# Editing a nanobody against a universal stress protein

A phenylalanine, set beside an aspartate at the end of a helix, was the landmark of this site on a universal stress protein from a Planctomycetales bacterium. Nearby ran a strand of mixed acidic and hydrophobic residues. All structures and outcomes here came from computation, and none was measured in an experiment.

Target sequence: MIRKIDFNTLLVPIDFSENSKAAFAQAIGLVSGDNPVVILLHVIDSALPEFAETHDLGTREQIAQRMRERAGRLLTEYTEACPEGIEVDPIICEGRPFMEILQKADDFAVDAIVMSKVGRRGKVEELLFGSTAEKVLRGSTKPVLVLPSCD

Starting nanobody: QVKLEESGGGSVQAGGSLRLSCAASGHISDDYIMGWFRQVPGKEREGVARIFSSSGRTWYADSVRDRFTISQDNAKNTVYLQMNSLKLEDTAIYYCTLFFIIVNGNNSATDVWGQGTQVTVSS

The two are predicted to dock like this:
Amino acid sequence: MIRKIDFNTLLVPIDFSENSKAAFAQAIGLVSGDNPVVILLHVIDSALPEFAETHDLGTREQIAQRMRERAGRLLTEYTEACPEGIEVDPIICEGRPFMEILQKADDFAVDAIVMSKVGRRGKVEELLFGSTAEKVLRGSTKPVLVLPSCD
Amino acid sequence: QVKLEESGGGSVQAGGSLRLSCAASGHISDDYIMGWFRQVPGKEREGVARIFSSSGRTWYADSVRDRFTISQDNAKNTVYLQMNSLKLEDTAIYYCTLFFIIVNGNNSATDVWGQGTQVTVSS
């Protein structure tokens, strides 16, 4: 007997690209069951604040704080668009994107990770996954839904 | 900076009960998810229970469902884990955790972990 998979809690990594916005919209359409939840995860790549500090653009902490503030404002726009009956929980963390995605998927016992692949241009080479998506696919213990890009 | 202080660990006989507490201190301006992970030395940590501050929604690992209850006192930014019918396999270090749901720039973006409290169940 094949059992129906219930996507009650989904994790959507968000980098604010059009592809990640599309992945979020598709995750909203996929969640089901009692009290469905979509976790929006934005990972600040820790290499970026460190790089900026070594180039005298501010302290690591100041730069990371500004990046968190910007990410928070952007994520709020996503939560405002959510249909009634679906809880959307935006979370910001810092680290290596693929590692944090895998860790949070395990930490929150999500039913799946929802991602978009890099855009499509009609050439085979342009159908390749981004670096983060490839590493998530290789390391995930959770189902990973890789959705077509919006073209 | 947000800090977590755990209490309530200790030793108990199998079938007994313990109540863990975790108080969050510091400036908390966002919604959050608080909860508990546990770790047996040499094994990977596992989530035990969590509660969402805004909705009160709870989650429990299957291994503890119906035996453990998580609750919150939002006036004190404190969560409690009531652990009943304790088994030998519940022996572990229990870590309180906090994940911010929305970061308004007043809190760190990283998850917050307590120091851990030992729970030991003996026969």
């Amino acid at each position: 007997m094949i059992r129906k998979i219930d996507f009650n809690t989904l994790l959507v990594p968000i980098d604010f690209s059009e592809n990640s916005k599309a992945a979020f919209a598709q995750a909203i359409g996929l969640v089901s069951g009692d009290n469905p939840v979509v976790i929006l995860l934005h990972v600040i790549d820790s290499a970026l604040p460190e790089f900026a500090e070594t180039h005298d653009l501010g302290t690591r902490e100041q730069i990371a704080q500004r990046m968190r503030e910007r990410a928070g404002r952007l994520l709020t726009e996503y939560t405002e668009a959510c249909p009634e009956g679906i809880e959307v929980d935006p979370i910001i963390c810092e680290g290596r994107p693929f590692m944090e995605i895998l860790q949070k998927a395990d930490d929150f016992a999500v039913d799946a990770i929802v991602m978009s692949k890099v855009g499509r241009r009609g050439k085979v080479e342009e159908l390749l996954f981004g670096s983060t998506a490839e590493k998530v696919l290789r390391g995930s213990t959770k189902p990973v839904l890789v959705l077509p890009s919006c073209d | 900076q947000v800090k977590l202080e755990e209490s309530g660990g200790g030793s108990v006989q199998a079938g007994g009960s313990l109540r863990l507490s975790c108080a969050a201190s510091g400036h908390i301006s966002d919604d959050y998810i608080m909860g508990w992970f546990r770790q047996v030395p040499g094994k990977e940590r596992e989530g035990v229970a969590r509660i969402f501050s805004s909705s009160g929604r709870t989650w429990y690992a299957d291994s503890v469902r119906d035996r453990f209850t998580i609750s919150q006192d939002n006036a004190k930014n404190t969560v409690y884990l009531q652990m009943n019918s304790l088994k030998l396999e519940d022996t572990a270090i229990y870590y309180c955790t906090l994940f911010f749901i929305i970061v308004n720039g007043n809190n760190s973006a990283t998850d917050v972990w307590g120091q851990g409290t030992q729970v030991t169940v003996s026969s």

Numbering is sequential along each chain and follows no antibody scheme. At the start, binder Ile33, Arg50 and Phe99 surrounded that phenylalanine, target Phe108, while framework Phe37 and Arg45 met target Asp107. CDR3 lay along the strand around target Pro90.

## Ile33→Gln

Binder Ile33, in CDR1, rested against target Phe108. The Ile33→Gln mutant was predicted to bind far less strongly than the starting design. It could not be placed reliably on the target, but a polar amide was plausibly a poor substitute for a branched hydrocarbon beside that ring.

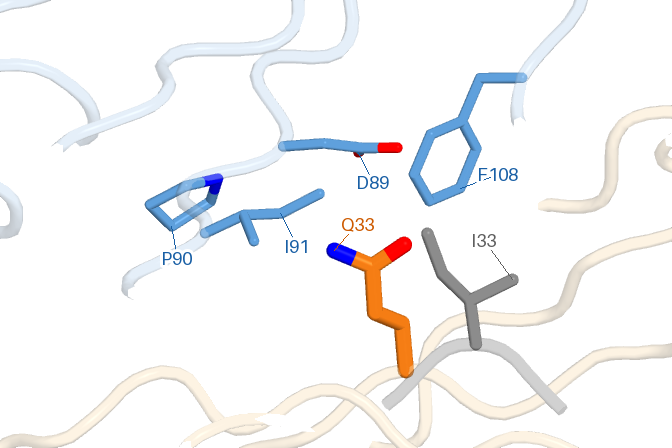
Ile33→Gln, with the old side chain in gray, the new one in orange, and target Asp89, Pro90, Ile91 and Phe108 in blue. Throughout, dashed lines are the polar contacts of just the one model drawn; a bond that most other predictions lack is treated as absent in the text.

## Arg57→Ala/Asn104→Glu

Arg57 in CDR2 hydrogen-bonded to target Thr9 and leaned on Val37, while Asn104 in CDR3 grazed target Glu69. With both edits, predicted affinity fell. No dependable pose emerged. Losing the arginine's contacts or bringing an acid near Glu69 could each have been responsible.

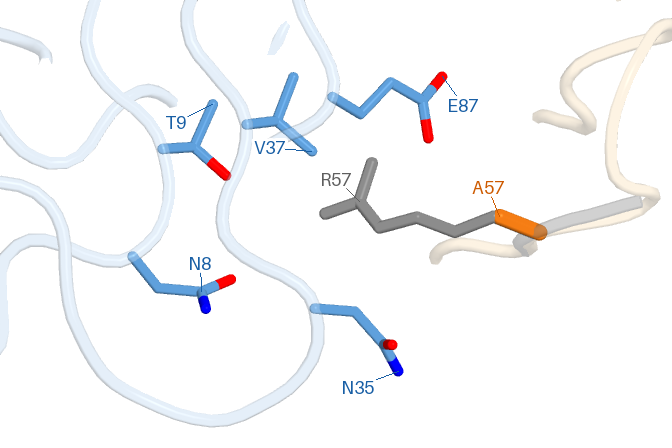
Arg57→Ala laid onto the earlier design's pose, near target Thr9, Asn35 and Val37.

## Phe99→Ser

Phe99 in CDR3 lay against target Lys104 and Phe108. Swapping in serine left a weaker predicted binder. Its placement was uncertain, though so small a side chain presumably could not cover the helix as the ring had.

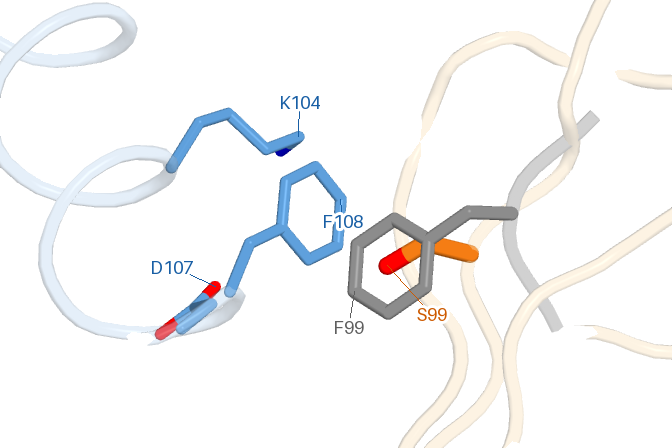
Phe99→Ser beside target Lys104, Asp107 and Phe108.

## Ser55→Tyr

Ser55 in CDR2 only brushed target Glu87. Tyrosine here was, by prediction, a probable impairment. The complex was too uncertain to show why, although the ring may have been too bulky for the spot.

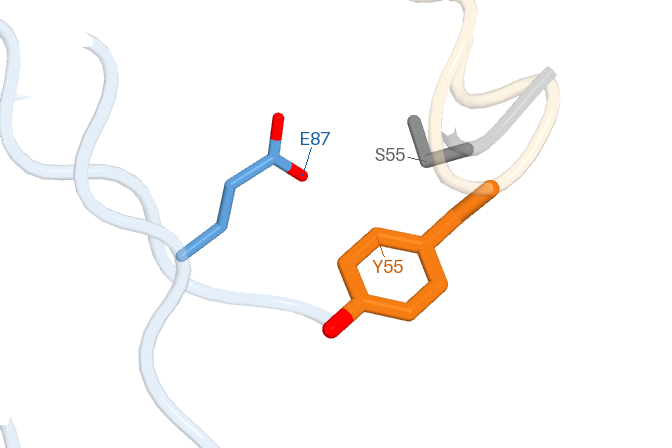
Ser55→Tyr beside target Glu87.

## Ser108→Glu

Binder Ser108, in CDR3, made glancing contact with target Arg68. The computed effect of Ser108→Glu on binding was unfavorable. An acid near an arginine might have formed a salt bridge, but there was no trustworthy pose, and the loss went unexplained.

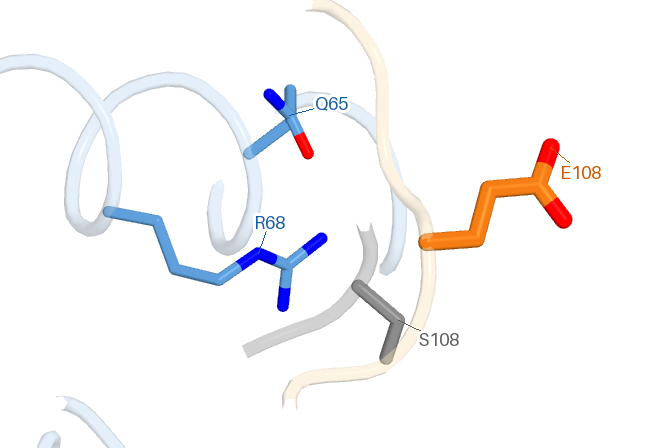
Ser108→Glu near target Gln65 and Arg68.

## Gly105→Lys/Ala109→Ser

In CDR3, the backbone of Gly105 hydrogen-bonded to target Gln65, and binder Ala109 had no consistent partner. The double mutant was predicted to bind less strongly, so the starting design remained the running best. Its binding mode was unresolved. Replacing glycine may have restricted the loop, but neither edit was tested alone.

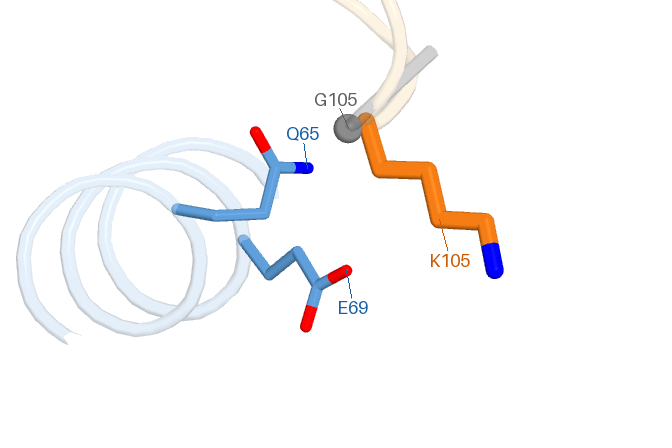
Gly105→Lys near target Gln65 and Glu69.

## Thr110→Ala

Thr110 in CDR3 skimmed target Ile92 and Glu94. With Thr110→Ala, predicted affinity stayed about where it was, and the edit was not kept.

The alanine found no regular partner, and the pose shifted. Binder Arg50 gained a salt bridge to target Asp89, Phe52 reached target Pro90, and the Asn107 backbone bonded to target Arg68. Meanwhile binder Ile33, Trp59 and Ile101 left target Phe108, Ala109 and Asp89, respectively. The gains and losses apparently cancelled.

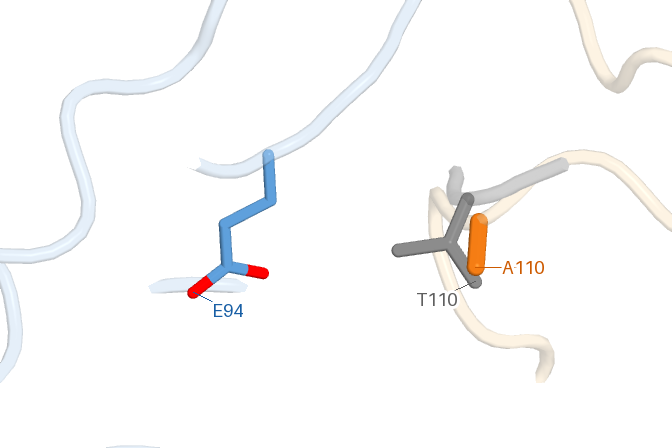
Thr110→Ala near target Glu94.

## Phe99→Tyr

This edit added a hydroxyl to the binder ring that sat against target Lys104 and Phe108. Swapping in tyrosine gave a stronger predicted binder, which became the running best.

Tyr99 kept both contacts and hydrogen-bonded to target Asp107, while binder Gly105 lost its bond to target Gln65. The likely advantage was that tyrosine could serve both the nonpolar surface and the carboxylate beside it.

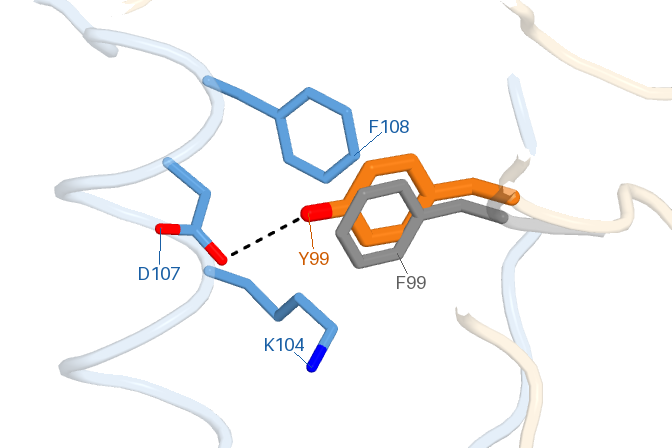
Phe99→Tyr with target Lys104, Asp107 and Phe108.

## Arg57→Met

In the new running best, binder Arg57 lay against target Asn35 and Val37 and hydrogen-bonded to the Asn35 backbone. Methionine was modelled as a probable impairment. It preserved the packing, and binder Tyr99 even settled against target Asp107, but the bond to the backbone disappeared. The position seemed to need a hydrogen-bond donor as well as length.

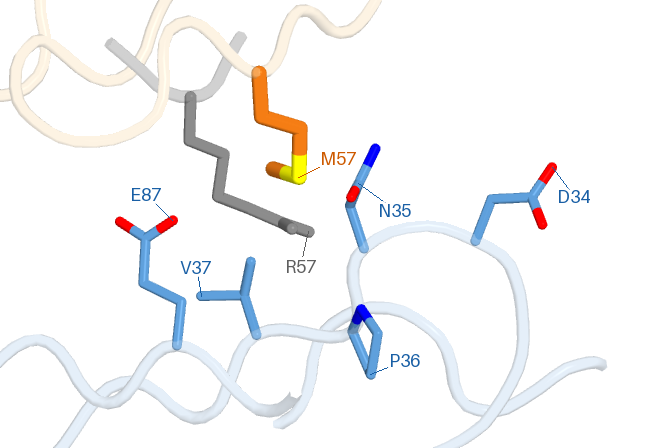
Arg57→Met near target Asn35, Pro36 and Val37.

## Tyr99→Arg

Binder Tyr99 covered target Lys104 and Phe108 and bonded to Asp107. The predicted effect of arginine was strongly unfavorable, and no convincing pose was found. Arginine could in principle have paired with Asp107, but it removed the aromatic ring and probably brought positive charge close to Lys104.

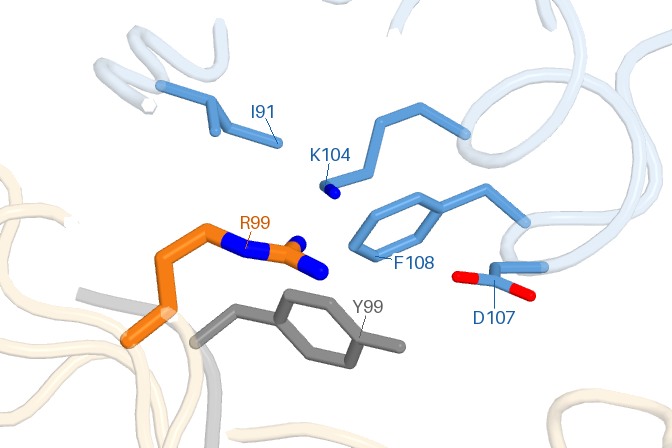
Tyr99→Arg among target Ile91, Lys104, Asp107 and Phe108.

## Ile102→Val/Ser108→Glu

Ile102 in CDR3 touched target Pro90 and shared a main-chain hydrogen bond with it, while binder Ser108 still grazed target Arg68. This mutant was predicted to bind more strongly, and both edits joined Tyr99 in the running best.

Val102 kept the main-chain bond and nestled among target Gly72, Leu75, Pro90 and Ile92, whereas Glu108 merely brushed target Ile92. Binder Tyr99, Ile101 and Asn107 gained packing against target Asp107, Ile91 and Arg68, respectively. The shorter valine may have let the loop seat more closely. Ser108→Glu alone had been unfavorable in the starting design, which hinted at the valine, but Ile102→Val was never isolated, so the gain belonged to the pair.

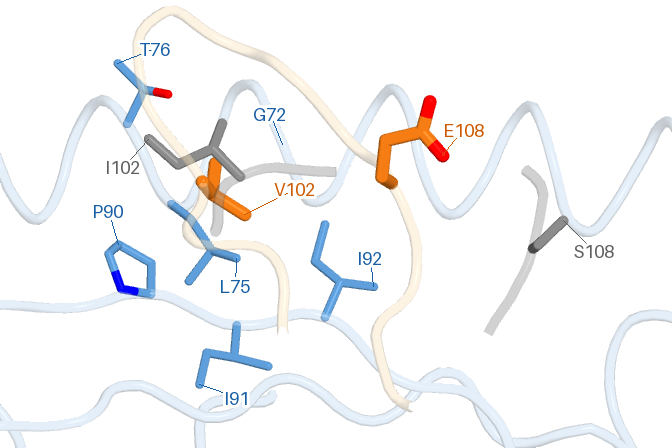
Ile102→Val/Ser108→Glu with target Gly72, Leu75, Pro90 and Ile92.

## Tyr99→Phe

This reversal removed the hydroxyl through which binder Tyr99 bonded to target Asp107. With phenylalanine restored, predicted affinity fell. The ring still met target Lys104 and Phe108 but no longer Asp107. Binder Arg57 also lost its bond to target Asn35, and Ile101 and Val102 came away from target Ile91 and Leu75. The hydroxyl thus appeared useful in both backgrounds.

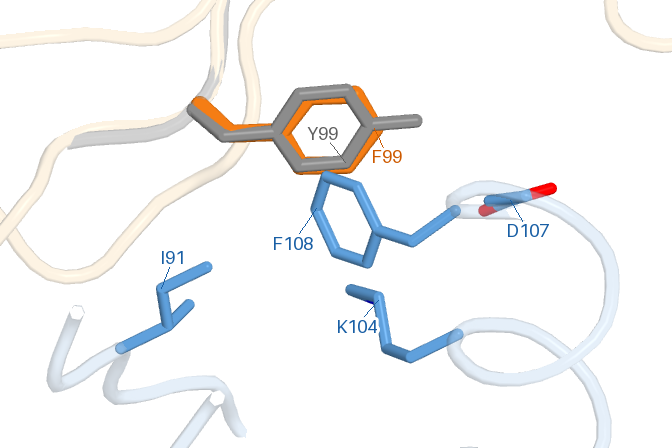
Tyr99→Phe beside target Lys104, Asp107 and Phe108.

## Tyr99→Ile

Here a branched aliphatic side chain replaced the binder tyrosine that spanned target Lys104, Asp107 and Phe108. Swapping in isoleucine produced a weaker predicted binder. It touched target Ile91, Lys104 and Phe108 but offered Asp107 nothing. CDR3 traded some contacts for others, and binder Arg57 again lost its bond to target Asn35. Hydrophobic packing alone apparently could not match tyrosine.

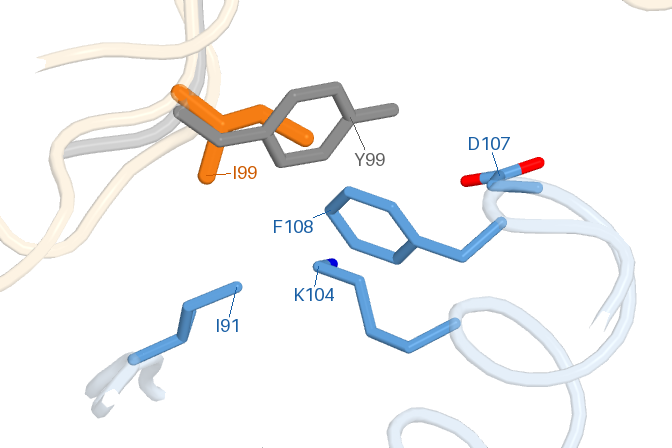
Tyr99→Ile among target Ile91, Lys104, Asp107 and Phe108.

## Phe100→Leu

Phe100 in CDR3 hardly reached target Pro90 and Ile91. Leucine was computed to be a probable wash and was not carried forward. It made the same marginal contacts, suggesting that the ring contributed little to the interface.

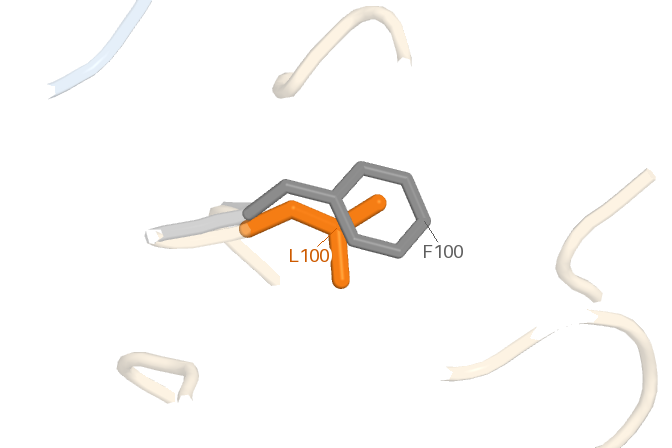
Phe100→Leu, with no target residue close enough to be drawn.

## Phe52→Arg

Phe52 in CDR2 rested on target Asp89. The predicted effect of Phe52→Arg was strongly favorable, and this mutant became the running best.

Arg52 formed salt bridges with target Glu87 and Asp89 and hydrogen-bonded to the backbone of Val88 between them. Alternate side chains on a strand point the same way, so a single guanidinium group can reach both acids, which probably explained the gain. Binder Ile33, Arg57 and Ile101 added packing on target Asp89, Glu87 and Pro90. In exchange, binder Arg50 and Arg57 lost hydrogen bonds to target Asp107 and Thr9, and Tyr99 lost its packing on Asp107 while keeping the hydrogen bond.

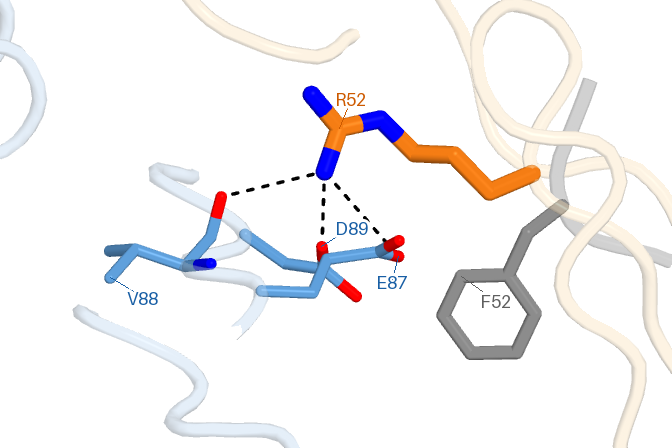
Phe52→Arg with target Glu87, Val88 and Asp89.

## Arg50→Ile/Ser55→Leu

In CDR2, Arg50 now lay on target Phe108 and bonded to its backbone, while Ser55 hydrogen-bonded to target Glu87. The double mutant was predicted to bind far less strongly and was dropped.

Both new side chains touched the same partners, but neither could hydrogen-bond. Binder Ile33 and Phe37 left target Asp89 and Asp107, Arg52 lost its bond to target Val88, and binder Asp111 came near the like charge of target Glu100. New packing by binder Arg45 and Tyr99 did not compensate. Lost polar contacts were a likely cause, though the damage could not be assigned to either edit.

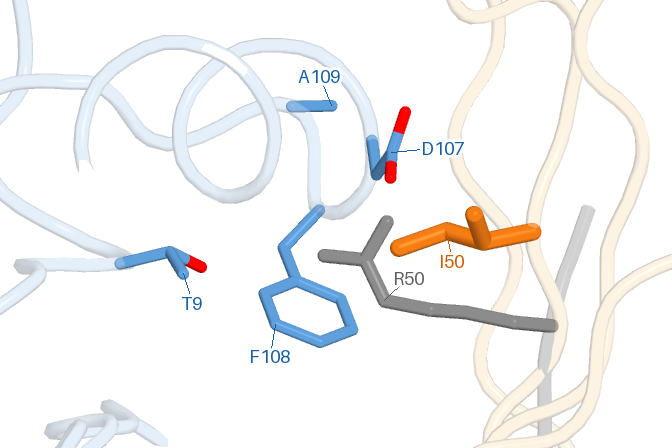
Arg50→Ile near target Thr9, Asp107, Phe108 and Ala109.

## Phe52→Arg/Phe99→Tyr/Ile102→Val/Ser108→Glu

The best design overall carried these four edits and was predicted to bind far more strongly than the start, with a confidently modelled interface.

Final sequence: QVKLEESGGGSVQAGGSLRLSCAASGHISDDYIMGWFRQVPGKEREGVARIRSSSGRTWYADSVRDRFTISQDNAKNTVYLQMNSLKLEDTAIYYCTLYFIVVNGNNEATDVWGQGTQVTVSS

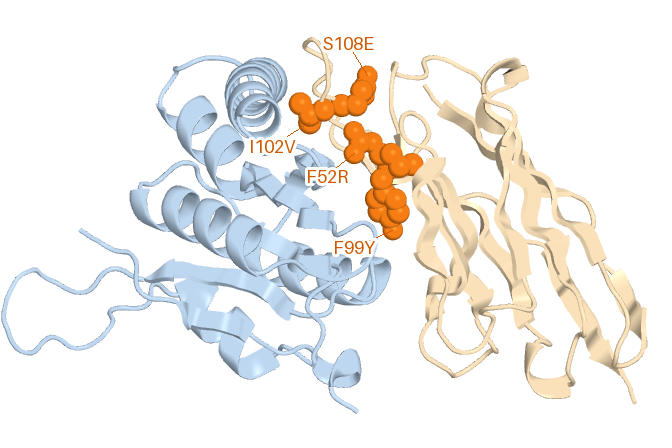
The final complex, with the target in pale blue, the binder in pale orange, and the side chains that differ from the start as orange spheres.

On the target's helix, the predictions favored tyrosine at binder position 99, with its ring against target Lys104 and Phe108 and its hydroxyl on Asp107. On the strand, they favored arginine at 52 facing target Glu87 and Asp89. Further along, the preferred design had a compact valine at 102, introduced together with Glu108, that kept the main-chain bond to target Pro90. Around these, they favored retaining hydrophobic Ile33 and the hydrogen-bonding Arg50, Ser55 and Arg57 of the binder, while its positions 100 and 110 tolerated smaller side chains.

The changes to avoid, by the same predictions, were glutamine at 33, bulk at 55, any substitution at 99 that gave up the ring or its hydroxyl, and the exchange of CDR2's hydrogen-bond donors for purely hydrophobic side chains.